The target is the C-deglycosylation enzyme beta subunit from Pseudomonadota.

Target sequence: MFDKYLIDAATVHNTGPVDAPTGFSFQAKLGYYRGLGLSMIEELNVGIDGEVLPRAAIRFDEGPGPLTLDEMETAFDRRWAFGTPATILVDLPGGFPAGEHTLTLQQKLRVSYLPFPSFNNDEKTVKVA

Starting minibinder sequence: SRELREYRALFKIWRKGMNGVISEEEAQRRLAKRSEKALAGFREMAEDMDDPEEREAMLHFSKNIIEQQQRMLAAA

Predicted structure:
Amino acid sequence: MFDKYLIDAATVHNTGPVDAPTGFSFQAKLGYYRGLGLSMIEELNVGIDGEVLPRAAIRFDEGPGPLTLDEMETAFDRRWAFGTPATILVDLPGGFPAGEHTLTLQQKLRVSYLPFPSFNNDEKTVKVA
Amino acid sequence: SRELREYRALFKIWRKGMNGVISEEEAQRRLAKRSEKALAGFREMAEDMDDPEEREAMLHFSKNIIEQQQRMLAAA
Repeated sequence: MFDKYLIDAATVHNTGPVDAPTGFSFQAKLGYYRGLGLSMIEELNVGIDGEVLPRAAIRFDEGPGPLTLDEMETAFDRRWAFGTPATILVDLPGGFPAGEHTLTLQQKLRVSYLPFPSFNNDEKTVKVA
Repeated sequence: SRELREYRALFKIWRKGMNGVISEEEAQRRLAKRSEKALAGFREMAEDMDDPEEREAMLHFSKNIIEQQQRMLAAA
């Protein structure tokens, strides 16, 4: 069952070779009630057990293929629709750590008619099989 | 839009507090009162939505935005 905000914990899984994962991915929904162009998603801060992972390790894919956060700044032809799951991919040697851990996501959104960015946070307990 | 007018009304109070035009205490008082009105407005807009998920998201994220603005004033 998909959790409404933001992280879908059930979708967390390792990526790369089965015996030597090079990262993990999970699905998330946009932390707003309207769709946004990708250039309005200023930050996707992913953390494990309180440690925020490097910006350069993060990729985002709402359907057409993964982009880095820097690439999203100029991806004016792409948008994240309200209520549509997107994939967040994280480079992390060894993948998501074994056992039970806390996955965090902060979205920093620029909504054009707001004078400040909107910060939206979620935290889920995750155990990857 | 109605959404924009609600957020703008709150921002005007916030800026007066941040710029020292009114005291922080007065700005917090006005923000609390106007936020109550804004949230009532968002509840009315949400009731007119057909999609329950969209309705719930409007209430959740609009409240988050309104509360973030109050926290930013208190942190200044």

Every structure and every effect on binding here is a computer prediction, not a measurement.

Round 1. What verdict would you give the binder mutations M58I and N64Y for binding the target?

Prediction: Unfavourable; modelled binding drops sharply. In the starting binder, M58 rests against target Y33, while N64 hydrogen-bonds to target N120 and the backbone of F119. The variant cannot be placed reliably on the target. A bulky tyrosine may be unable to replace those bonds, though either mutation could be responsible.

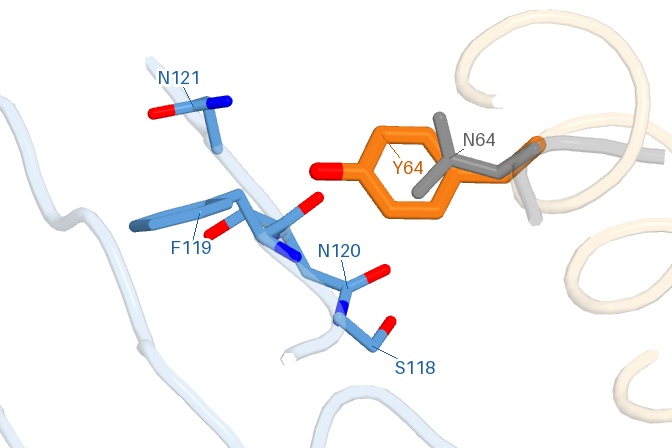
N64Y, overlaid on the earlier design's pose, with the old side chain gray, the new one orange and target S118, F119, N120 and N121 blue. Here and below, any dashes link polar atoms that lie close in one sampled model; the text follows the consensus of the predictions, so the two can differ.

Round 2. Does A57Y make the binder stick better to the target?

Prediction: No, computed binding is worse. Binder A57 sits against target Y33 and F82. Tyrosine keeps both contacts, reaches target Y5 and hydrogen-bonds to the backbone of K4 and Y5; binder E56 also gains a bond to Y5. These gains do not explain the loss, but the large ring may be hard to accommodate.

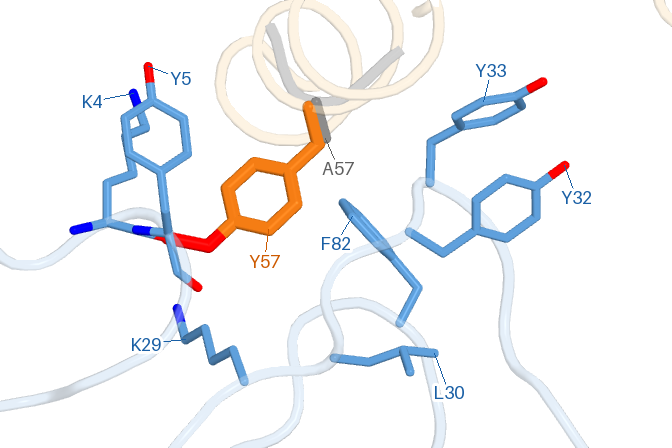
A57Y among target K4, Y5, Y33 and F82.

Round 3. Imagine a binder that differs from the current lead, still the starting design, only by S62V. How would its affinity compare?

Prediction: Much lower expected affinity. Binder S62 only grazes target Y33, yet with valine no dependable binding arrangement emerges. So slight a contact explains little; the branched side chain might disturb the binder's third helix.

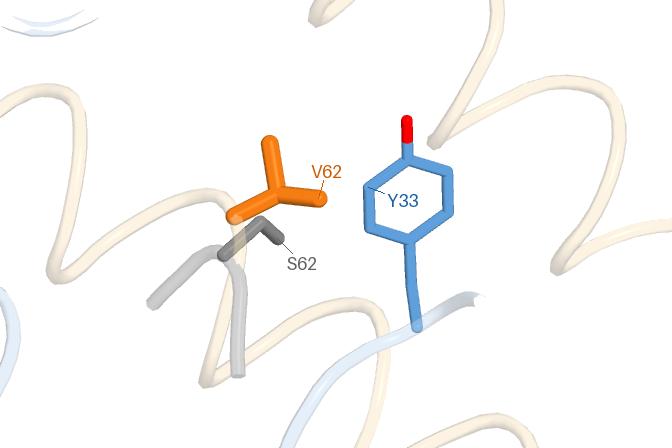
S62V beside target Y33.

Round 4. Does the F61M variant outperform the current lead in binding the target?

Prediction: No, it is modelled to underperform. Binder F61 nestles among target Y5, L6, G31, Y32, Y33 and N120. Methionine picks up target F2 but loses L6 and N120, and the salt bridge from binder E56 to target K4 disappears. A flat, rigid ring probably fills this aromatic site better than a flexible chain.

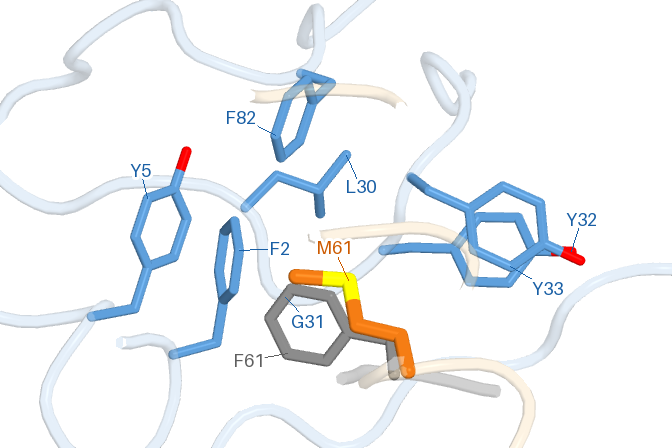
F61M with target F2, Y5, G31, Y32 and Y33.

Round 5. Does the variant with E3W and H60V show enhanced affinity over the current lead?

Prediction: No, predicted affinity is greatly diminished. Binder E3 lies against target Y33, forms a salt bridge with R34 and hydrogen-bonds to Y113, while binder H60 touches target Y5. The variant's position on the target is uncertain. Losing the charge pairing is a plausible cause, but the mutations are not tested separately.

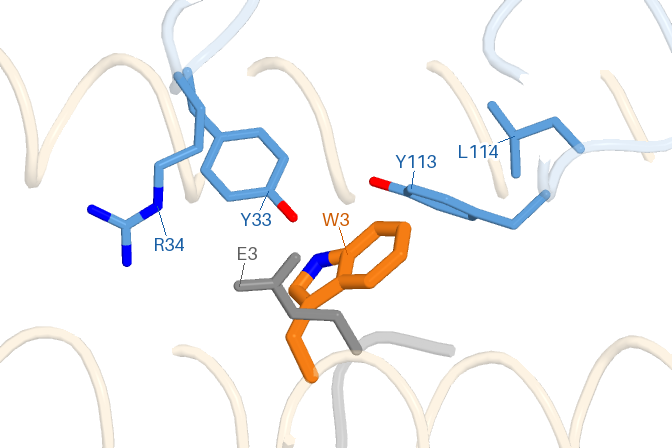
E3W near target Y33, R34, Y113 and L114.

Round 6. How would you judge L4W together with M58V?

Prediction: Unfavourable; computed binding falls steeply. Binder L4 and M58 cover target Y113 and Y33, respectively, and the variant finds no convincing fit. Both replacements are hydrophobic, so shape may be the problem: tryptophan adds bulk, while valine shortens the reach and suits a helix less well.

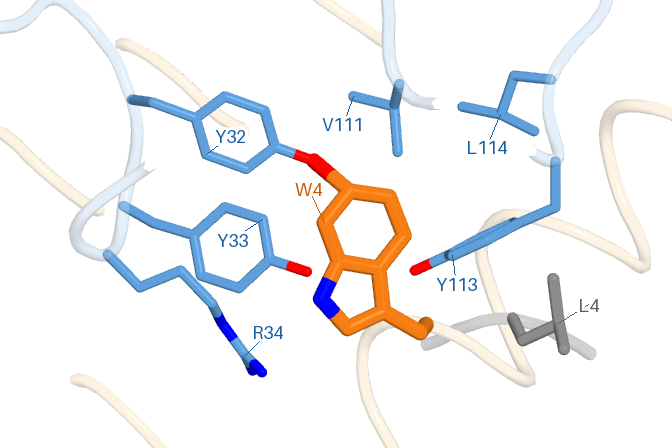
L4W with target Y33, R34, V111, Y113 and L114.

Round 7. In your view, does E54Q help the binder hold the target?

Prediction: Yes, modelled binding improves, and E54Q is carried forward. Glutamine keeps glutamate's contact with target F82 and adds a hydrogen bond to the backbone of target Y33. Its neutral amide can donate a hydrogen bond, which the carboxylate cannot, and that may explain the gain. Binder H60 also acquires a bond to target D3.

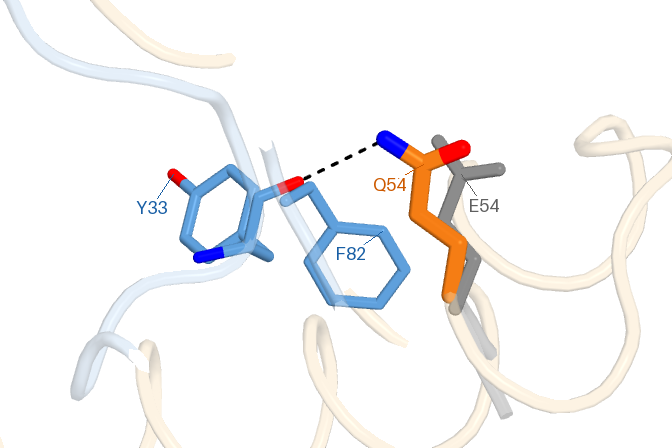
E54Q beside target Y33 and F82.

Round 8. Suppose the current lead takes on F11Y and Q54R. How would its affinity compare?

Prediction: Lower computed affinity. Binder position 11 still touches target P115, and arginine preserves glutamine's contacts with target F82 and the Y33 backbone. Farther away, binder Q68 loses its bond to the backbone of target P117. The contacts at the mutated sites do not explain the decline or single out either mutation.

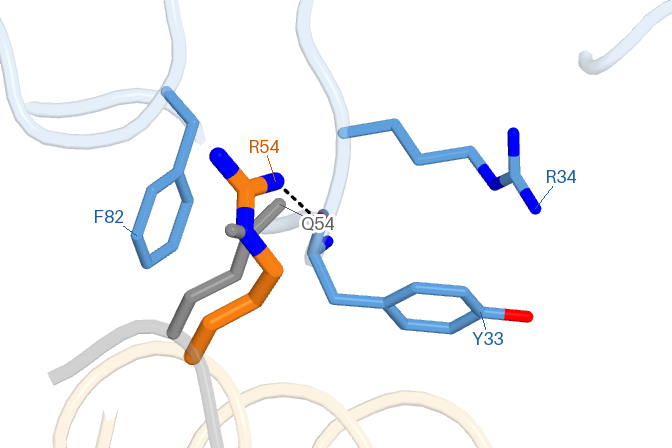
Q54R with target Y33, R34 and F82.

Round 9. Is it fair to say that Q69M outperforms the current lead?

Prediction: Yes, it is expected to bind better, and Q69M joins E54Q in the lead. Both side chains lie against target F116, but nonpolar methionine is probably the better partner for that ring. Packing also spreads elsewhere, as binder F11, W14 and F61 gain contacts with target L114, P115 and Y33, respectively.

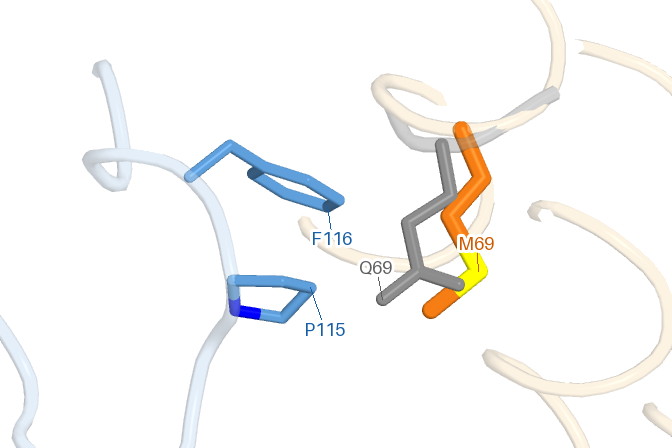
Q69M beside target P115 and F116.

Round 10. Does A57D enhance affinity over the current lead?

Prediction: No, modelled affinity is diminished. Aspartate retains alanine's contacts with target Y33 and F82 and adds salt bridges to target K4 and K29. Those may not repay the cost of stripping water from a charge beside aromatic rings. As with tyrosine, extra size could also matter.

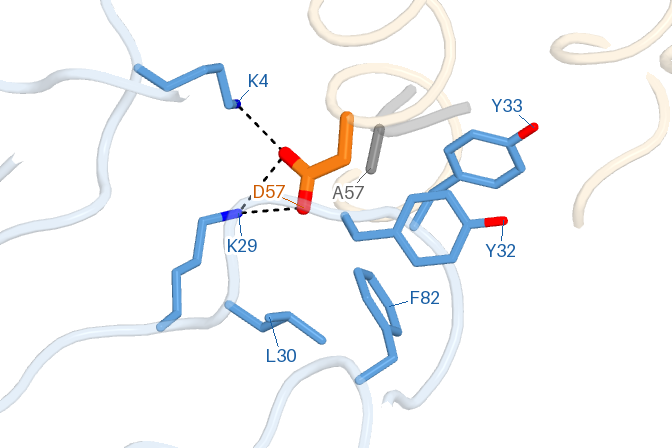
A57D among target K4, K29, Y33 and F82.

Round 11. What is your verdict on F61T combined with Q68N?

Prediction: Unfavourable; predicted binding goes down. Threonine keeps target Y32 and Y33 but loses G31 and N120. Asparagine still touches target F116 but lacks glutamine's bonds to the backbone of P117 and F119. Binder N64 loses its hydrogen bonds to the target too. Both replacements seem too short, although their effects cannot be separated.

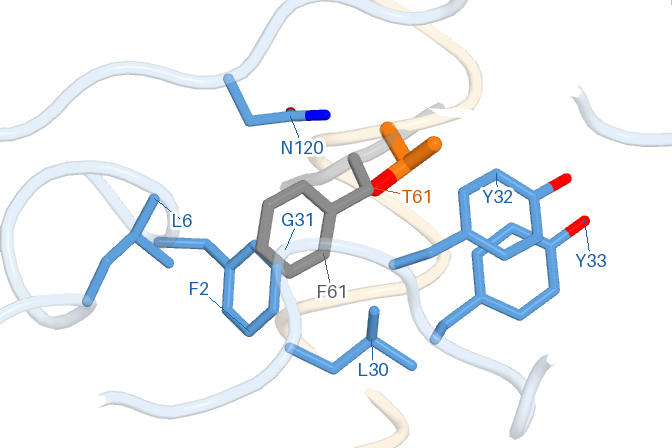
F61T with target G31, Y32, Y33 and N120.

Round 12. Do A9P and A57G together make the binder stick better?

Prediction: Yes, computed binding improves, and both enter the current lead. Binder position 9 makes no lasting target contact before or after. Glycine gives up alanine's packing against target Y33 and F82 and merely brushes F2 and Y33. Meanwhile, binder E3, Q54 and H60 gain packing against target Y113, Y33 and D3, respectively. The helices may settle more closely, but neither mutation can be credited alone, and both residues usually destabilise helices.

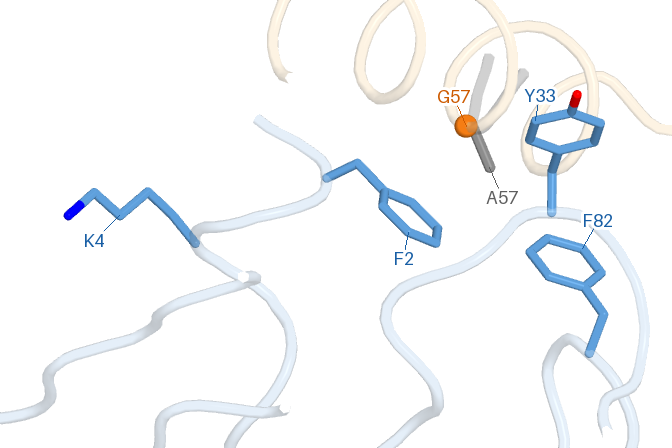
A57G near target F2, K4, Y33 and F82.

Round 13. Picture the current lead with only Q68M changed. How would its affinity compare?

Prediction: Lower expected affinity. Binder Q68 touches target F116 and hydrogen-bonds to the backbone of P117 and F119. Methionine lies along target F116, S118 and F119 without those bonds. This stretch of backbone appears to need a polar partner.

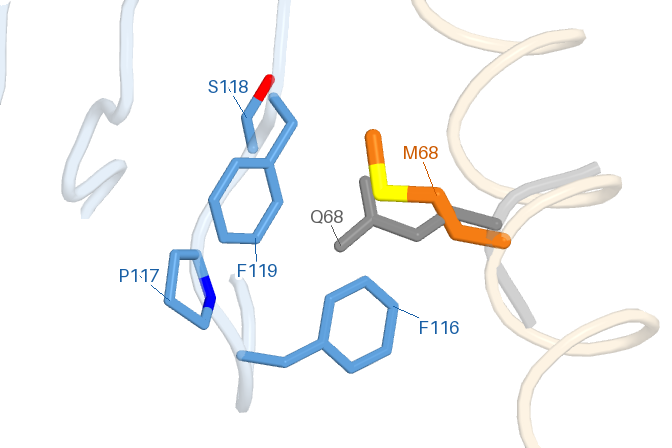
Q68M alongside target F116, P117, S118 and F119.

Round 14. Would you say that Y7I outperforms the current lead?

Prediction: No, it is predicted to underperform by a wide margin. Binder Y7 spans target Y113 and L114, whereas isoleucine reaches only Y113. Binder F11, W14 and Q54 also lose packing against target F116, P115 and Y33, respectively. The ring may help seat the whole first helix.

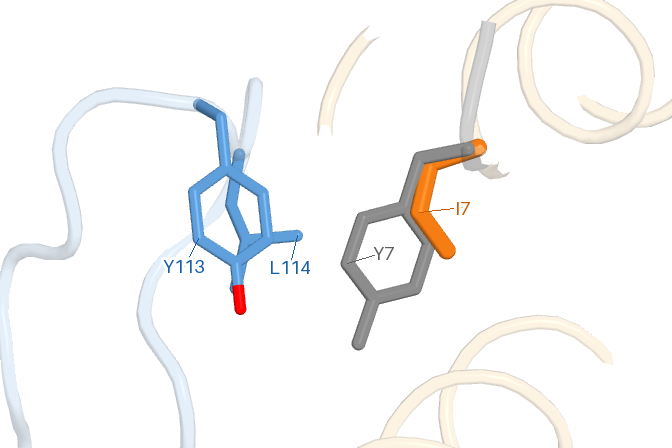
Y7I beside target Y113 and L114.

Round 15. Does the M69V variant show enhanced affinity over the current lead?

Prediction: No, computed affinity is far lower. Valine still touches target F116, but binder E3 loses packing against target Y113, as do binder M49 and Q54 against target Y33. Binder Y7 and F61 gain contacts, so the picture is mixed. Short, branched valine may cover F116 less well than methionine and shift the helix.

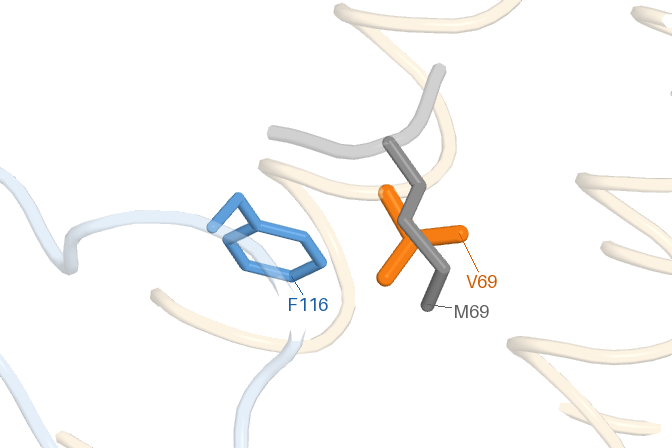
M69V next to target F116.

Round 16. What verdict would you give E3R with Q54H?

Prediction: Unfavourable; modelled binding declines. Arginine keeps its hold on target Y33 but replaces the salt bridge to target R34 with a nearby like charge. Histidine retains target F82 while losing glutamine's packing and backbone bond with Y33. Either change could account for the result.

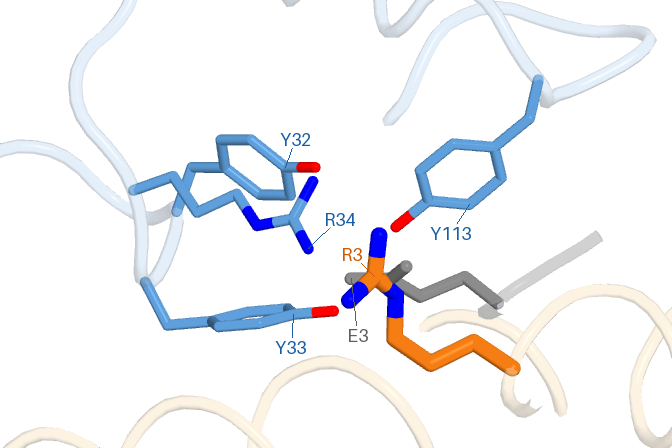
E3R with target Y32, Y33, R34 and Y113.

Round 17. Do R15K and E53D give the binder a better grip on the target?

Prediction: No, expected binding stays roughly where it was, and the current lead is kept. Binder R15 only skims target P115, and lysine makes no consistent contact. Aspartate at binder position 53 touches target F82 as glutamate does. Both mutations preserve charge and seem to disturb little.

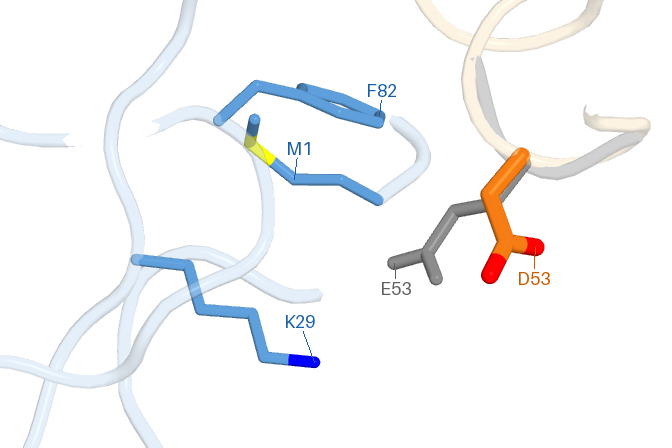
E53D near target M1, K29 and F82.

The best design overall carries A9P, E54Q, A57G and Q69M. It is predicted to bind far better than the starting design, with a confidently modelled interface.

Final sequence: SRELREYRPLFKIWRKGMNGVISEEEAQRRLAKRSEKALAGFREMAEDMDDPEQREGMLHFSKNIIEQMQRMLAAA

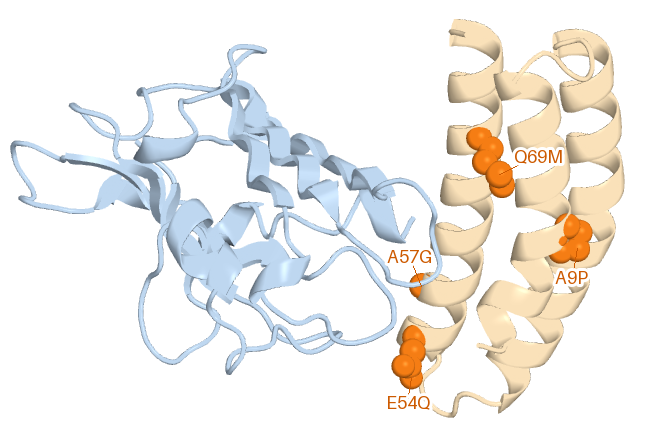
The whole final complex, with the target pale blue, the binder pale orange and the side chains that differ from the start as orange spheres.

The predictions favour a binder that covers the target's aromatic and nonpolar residues with its first and third helices. Binder L4, Y7, F11, W14, I65, M69 and M72 line the target stretch from Y113 to F116, while binder M58 and F61 meet target Y33. Aromatic rings are preferred at binder positions 7 and 61, and a long nonpolar side chain at 69.

Around this packing, the predictions favour amides at binder positions 54, 64 and 68 that hydrogen-bond to the target backbone, and an acidic residue at 3 facing target R34. The evidence for positions 3 and 64 comes only from paired mutations. Binder position 57 fares best when small, with glycine tested only alongside A9P.

They argue against bulk or negative charge at 57, short branched replacements at 7, 62 or 69, and trading the backbone bonds of binder Q68 for nonpolar contact.